# Shaping a nanobody against a Pseudomonas DUF2511 protein

The target, a DUF2511 domain-containing protein from Pseudomonas: MRFCLMFPAVLALAGCGGEGGVTVSHAEYGEKWPFTVEKVELACQDGPPSALAKTEDGKLYALNGSARSKASQNGWLDGRLISKPNPELPGTTMDYSEISARAMKLCPSYAG

The starting binder, a 112-residue nanobody: EVQLVESGGGLVQAGGSLRLSCVASGIDISNTGLAWYRQPPGNERDWVATIDGDVTLYADSVKGRFTVSRDNAKNTLYLQMNSLEPEDTATYYCWDDDRRIWGQGTLVTVSS

The target site combines helical residues (Gly65, Ser66, Arg68, Ser97, Ser100, Ala101, Met104 and Lys105) with loop residues (Asp46 to Pro49, Asn64, and Ser109 to Gly112). Nanobody residues are numbered sequentially, without an antibody scheme.

All structures here are computer models, and all binding effects are predicted from them rather than measured. Each step mutates the running best, initially the starting binder. That design has no reliable placement on the target, so its residues have no assignable contacts.

## The CDR2 and CDR3 loops

Will the target be bound less tightly in the model after V55Y, which puts a large aromatic ring in the binder's CDR2? Yes, less tightly. Tyrosine offers more surface than valine, but no dependable pose emerges to show where it would go.

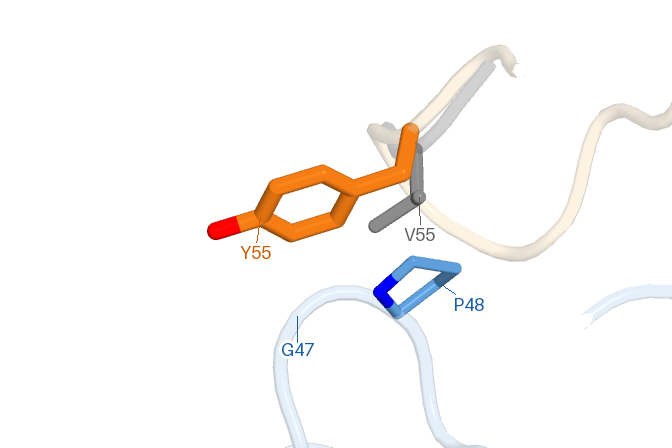
V55Y near target Gly47 and Pro48, with the old binder laid onto the new pose; close-ups show old side chains in gray, new ones in orange and target residues in blue. Each close-up shows one of several predicted models, with close polar atoms joined by dashes; a bond that most other predictions lack is treated as absent in the text.

Is the variant with D97R and D98E, both in CDR3, predicted to bind more tightly than the running best? No; predicted binding is weaker. One mutation reverses a charge and the other lengthens an acid, and their effects cannot be separated.

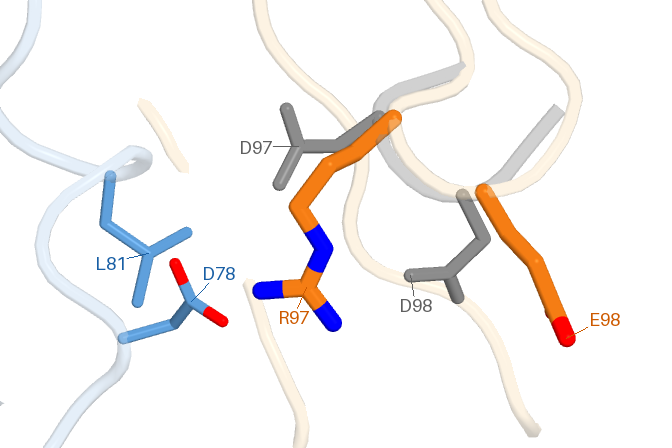
D97R and D98E near target Asp78 and Leu81, with the old binder laid onto the new pose.

Comment on whether D97M alone favours or disfavours predicted binding. It disfavours it. The placement stays uncertain, but this isolated mutation suggests that the binder's Asp97 offers something a flexible, nonpolar methionine cannot.

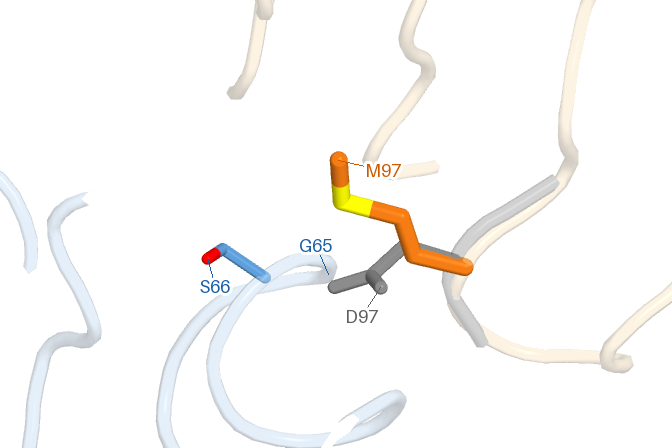
D97M near target Gly65 and Ser66, with the old binder laid onto the new pose.

Will modelled binding weaken after R100K, which keeps a positive charge in CDR3? Yes, it weakens. Even a conservative exchange can cost something, though there are no trustworthy contacts to explain this one.

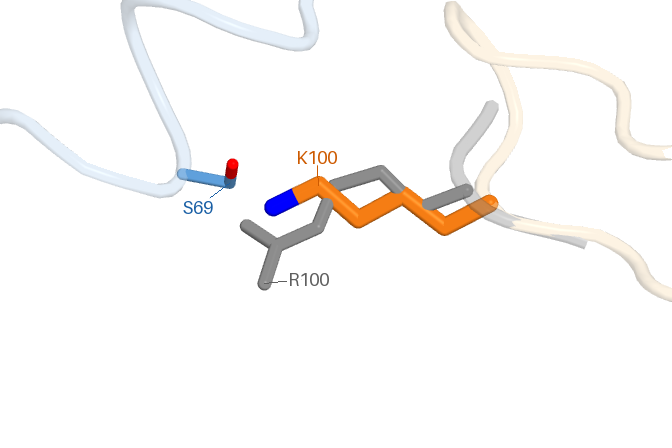
R100K beside target Ser69.

Does the L57I variant, altered in CDR2, bind more tightly than the running best in the calculation? No; computed binding is weaker. Isoleucine matches leucine in size but branches nearer the backbone. Shape may matter here, although the pose remains unresolved.

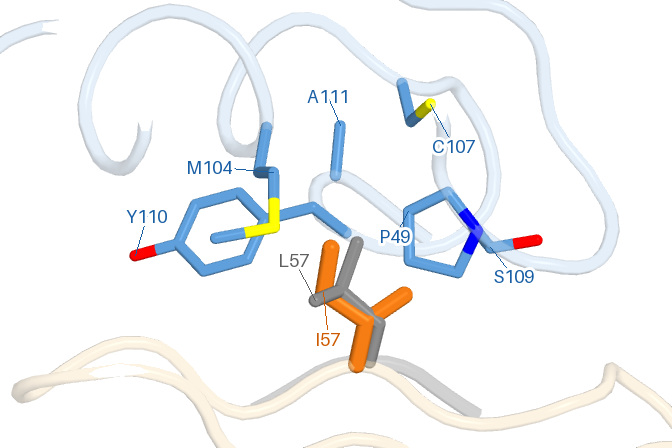
L57I among target Pro49, Met104, Ser109 and Tyr110.

Consider how T56F in CDR2, together with D97N in CDR3, affects predicted binding. The pair disfavours it. A small polar residue becomes aromatic while an acid becomes a neutral amide, and either could be responsible.

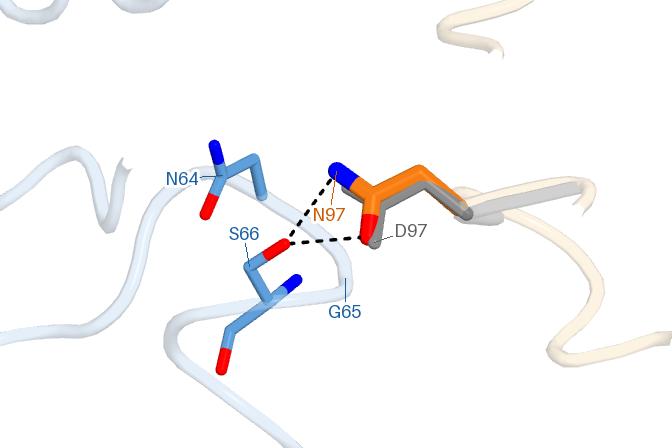
The D97N mutation near target Asn64, Gly65 and Ser66.

## Positions 50 to 57 and the CDR3 charges

Is the target expected to be bound less tightly after V55W, D97S and R100T? Yes, less tightly. Adding a bulky indole to CDR2 while removing two charges from CDR3 still leaves the binder without a credible position.

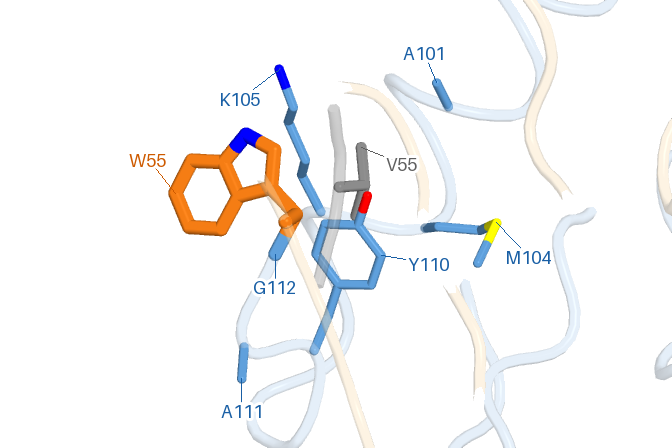
The V55W mutation among target Ala101, Met104, Lys105 and Tyr110.

Does R100T on its own give tighter predicted binding than the running best? No, it is essentially unchanged, and the mutation is not kept. The binder's Arg100 therefore seems dispensable, which points to the other two mutations as the likelier source of the previous loss.

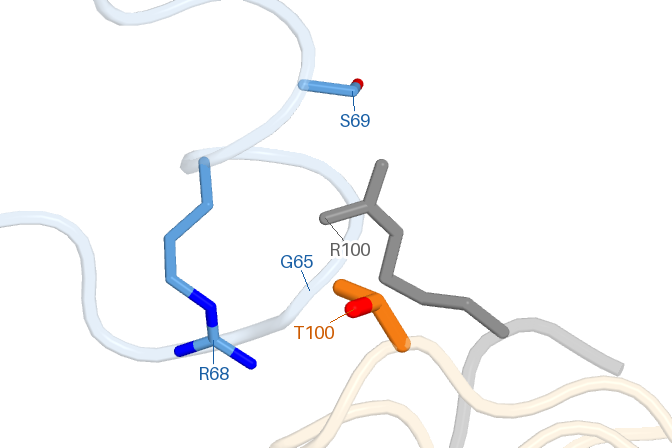
R100T near target Gly65, Arg68 and Ser69.

Comment on whether T50S and L57D in CDR2, with D97E in CDR3, favour modelled binding. They disfavour it. Charging a hydrophobic position could be costly, as could lengthening the acid, but the uncertain pose cannot distinguish these possibilities.

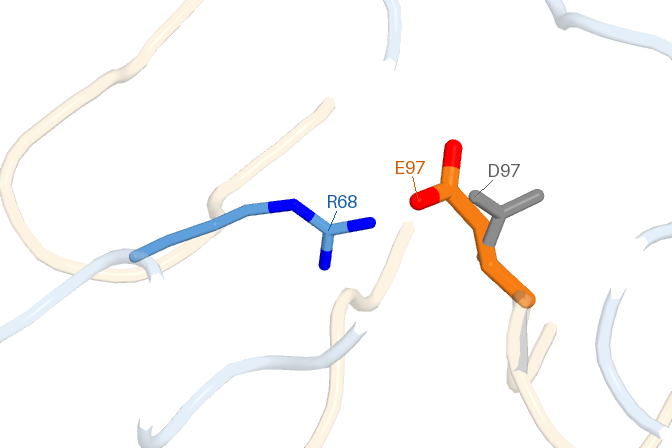
The D97E mutation near target Arg68, with the old binder laid onto the new pose.

Will computed binding fall after V55L and D97L, which place a leucine in each of the two loops? Yes, it falls. No definite interface forms, and a joint result says little about either leucine separately.

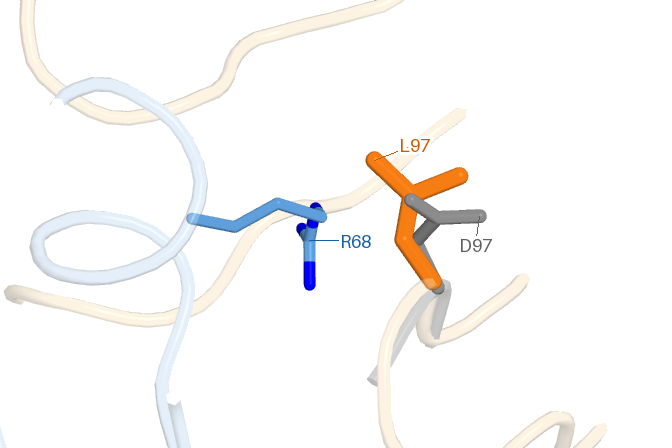
The D97L mutation near target Arg68, with the old binder laid onto the new pose.

Is the variant carrying V55D and D98L predicted to bind more tightly than the running best? No; predicted binding is weaker. In effect an acid moves from CDR3 to CDR2, with no reliable contacts to account for the result.

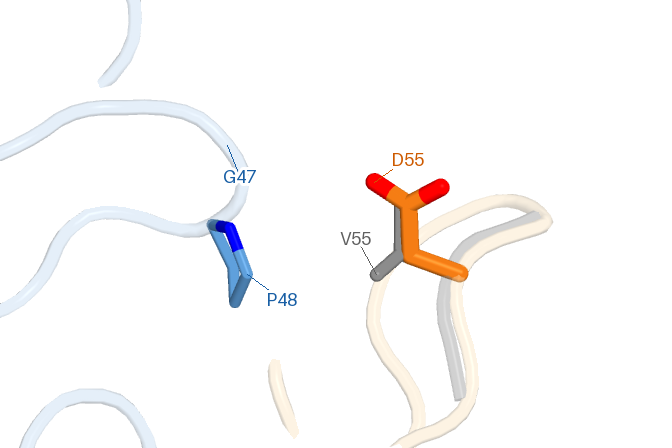
The V55D mutation near target Gly47 and Pro48, with the old binder laid onto the new pose.

What does the model make of L57M combined with D97N? The combination disfavours predicted binding. Both mutations roughly preserve size, yet the docking remains ambiguous and neither can be singled out.

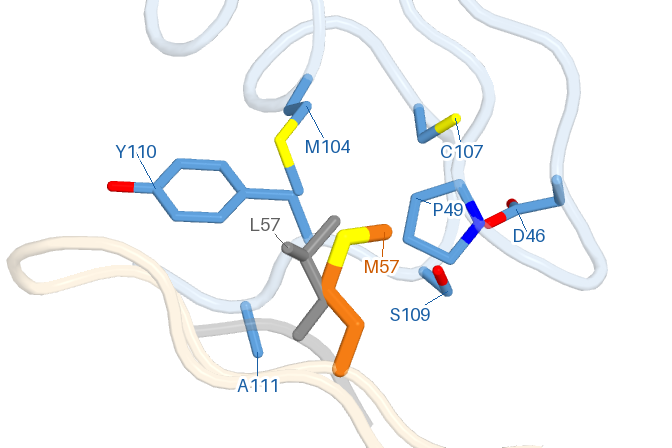
The L57M mutation among target Pro49, Met104, Ser109 and Tyr110.

## CDR2 and its neighbouring loops

Will the target be bound less tightly in the model after D52L in CDR2 and D97N in CDR3? Yes, less tightly, again with no settled pose. All three variants containing D97N have lost ground, which casts suspicion on it, though it never appears alone.

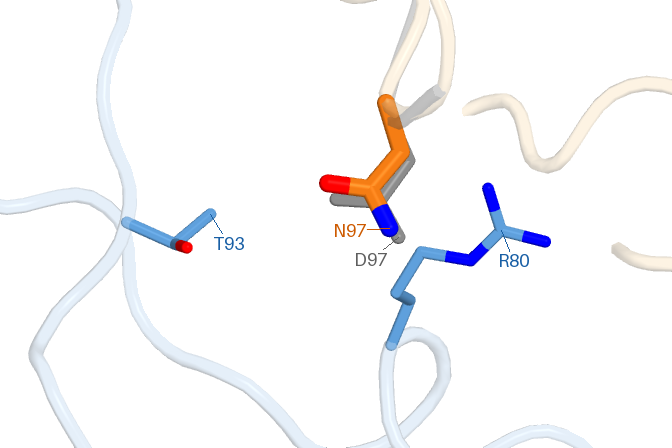
The D97N mutation near target Arg80 and Thr93, with the old binder laid onto the new pose.

Does the variant with N31D in CDR1, V55L in CDR2 and R100N in CDR3 have tighter predicted binding than the running best? Yes, far tighter, and it becomes the running best.

The model now places the binder with confidence. Its Leu55 rests against target Ala101, Met104, Lys105 and Tyr110, while its Asp31 and Asn100 make no consistent contact. Leucine reaches farther than valine and plausibly suits this patch, where even lysine offers a nonpolar stem. The credit is nevertheless shared among all three mutations. V55L fared worse when paired with D97L, perhaps because that variant gave up the binder's Asp97.

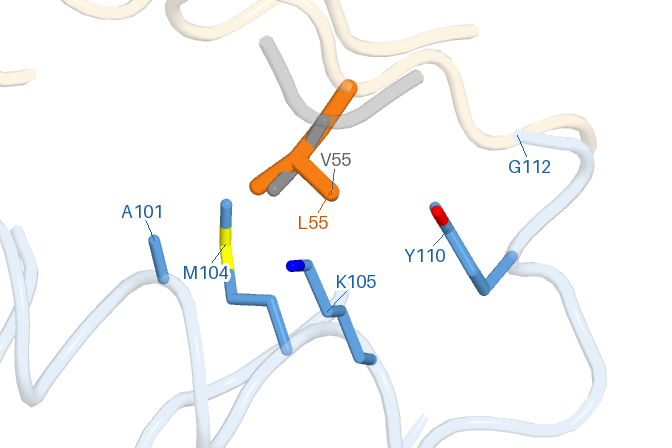
The V55L mutation among target Ala101, Met104, Lys105, Tyr110 and Gly112.

Next come D52F and Y58R, both in CDR2. The binder's Asp52 lies against target Met104, while its Tyr58 touches target Ala111 and forms a backbone-to-backbone hydrogen bond with Ser109. Comment on whether the pair favours predicted binding. It does, and both mutations are carried forward.

Phe52 spreads over target Ser97, Ser100, Ala101 and Met104, and the binder's Leu55 gives up its contact with Met104. Arg58 loses the Ala111 contact but keeps the hydrogen bond, which needs no particular side chain. Replacing a charge beside methionine with a broad nonpolar ring is a plausible source of the gain, though neither mutation is tested alone.

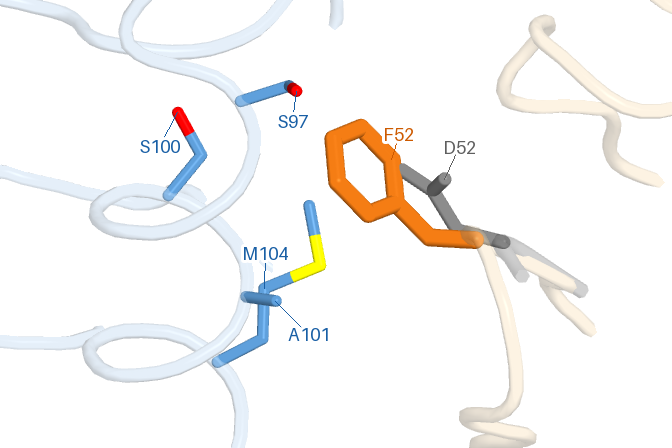
The D52F mutation against target Ser97, Ser100, Ala101 and Met104.

## Binder positions 57 and 97 and their surroundings

The binder's Leu57 nestles among target Pro49, Met104, Ser109 and Tyr110. In CDR3, its Trp95 touches target Gly65, and its Asp97 contacts Asn64 and Gly65 while hydrogen-bonding to the backbone of Gly65 and Ser66. Will predicted binding be less tight after L57W, W95Y and D97G? Yes, far less tight.

The well-defined pose disappears. Glycine has no side chain to make the aspartate's hydrogen bonds, tyrosine may cover the target less well, and tryptophan may overfill position 57. Any of these could contribute.

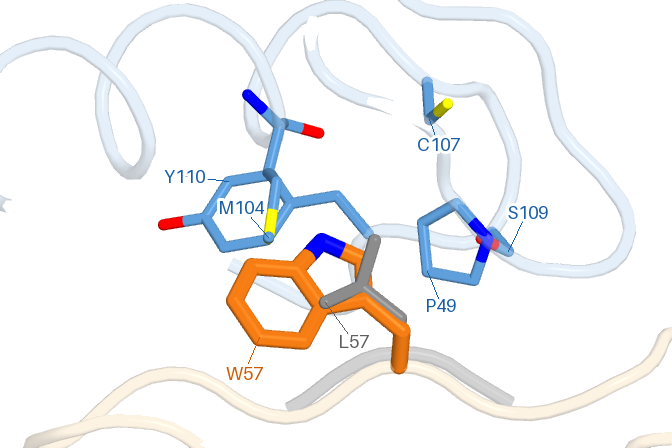
The L57W mutation near target Pro49, Met104, Ser109 and Tyr110, with the variant laid onto the earlier design's pose.

Take L57F alone, at the same position facing target Pro49, Met104, Ser109 and Tyr110. Is this variant predicted to bind more tightly than the running best? Yes, more tightly, and it becomes the running best.

Phe57 keeps the same partners, and the neighbouring binder Thr56 gains hydrogen bonding to the backbone of target Gly112. A flat ring probably fits between proline, methionine and tyrosine better than leucine does, and may settle the adjacent backbone. The earlier Ile, Asp, Met and Trp variants all fared worse, although only isoleucine was tried alone, so hydrophobicity by itself seems insufficient.

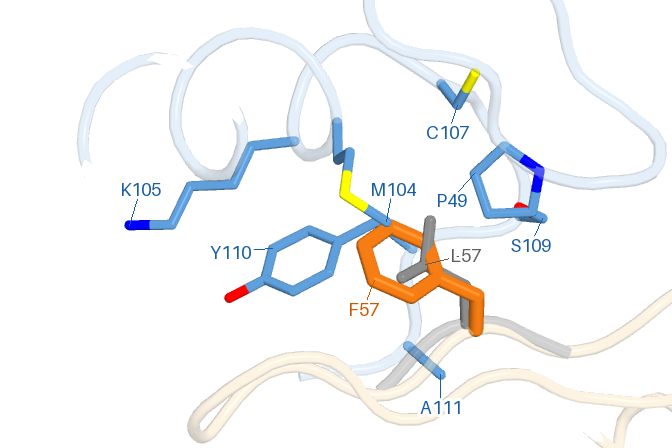
L57F among target Pro49, Met104, Ser109, Tyr110 and Ala111.

The binder's Asp54 in CDR2 only grazes target Gly112, whereas its Asp97 lies against Asn64 and Gly65 and bonds to the Gly65 and Ser66 backbone. Comment on whether D54H with D97Y favours or disfavours computed binding. It strongly disfavours it, and neither mutation is kept.

The placement becomes unreliable again. A short carboxylate is well suited to accepting hydrogen bonds from backbone amides at the start of a helix, a role that bulky tyrosine is unlikely to fill. This fits the losses in every variant that replaces Asp97, although D54H may also contribute.

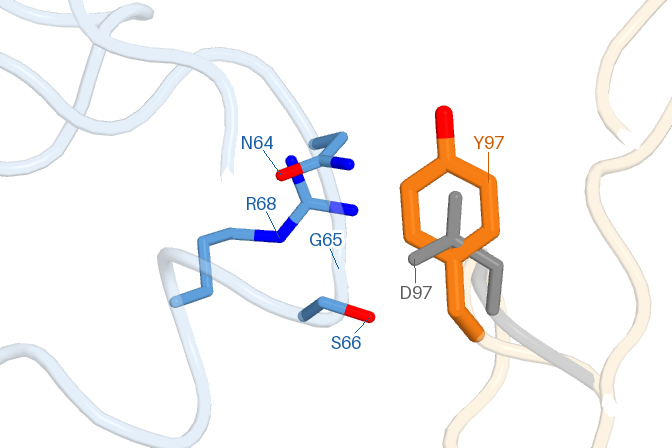
The D97Y mutation near target Asn64, Gly65, Ser66 and Arg68, with the variant laid onto the earlier design's pose.

## The whole interface

The best design overall carries N31D, D52F, V55L, L57F, Y58R and R100N. It has a confidently modelled interface and is predicted to bind far better than the starting binder.

Its sequence is: EVQLVESGGGLVQAGGSLRLSCVASGIDISDTGLAWYRQPPGNERDWVATIFGDLTFRADSVKGRFTVSRDNAKNTLYLQMNSLEPEDTATYYCWDDDRNIWGQGTLVTVSS

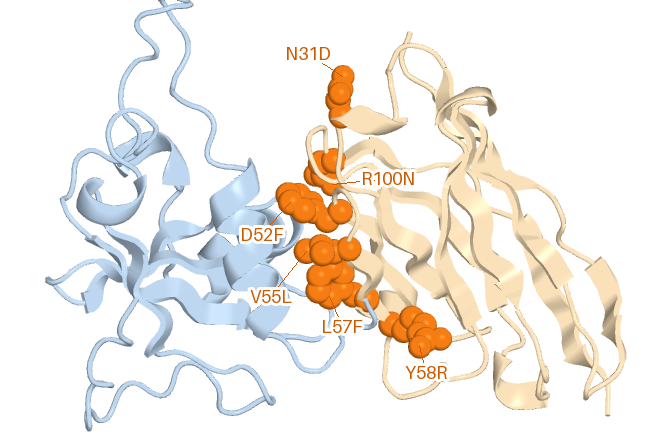
The final complex, with the target in pale blue, the binder in pale orange and the side chains that differ from the start as orange spheres.

The predictions favor a nonpolar CDR2 face over the target helix around Met104 and its adjoining loops. Binder Phe52 covers target Ser100, Ala101 and Met104, Leu55 meets Ala101, Lys105 and Tyr110, and Phe57 sits among Pro49, Met104, Ser109 and Tyr110. The best-supported choice is phenylalanine at 57, since the other two arrive with companion mutations.

Polar contacts border this patch. Binder Thr56 and Arg58 pair their backbones with the target's tail, the former with Ala111 and Gly112 and the latter with Ser109. Binder Thr50 and framework Trp47 lie against target Pro49, with Trp47 also reaching Gly47, Pro48 and Ser109.

In CDR3, the predictions favor keeping binder Trp95 against target Gly65 and, above all, a short acid at 97 for the Gly65 and Ser66 backbone. They argue against replacing Asp97, even with asparagine or glutamate, and give no support to large aromatics at 55 or to charge at 55 or 57, though much of that evidence comes from combined mutations and uncertain poses.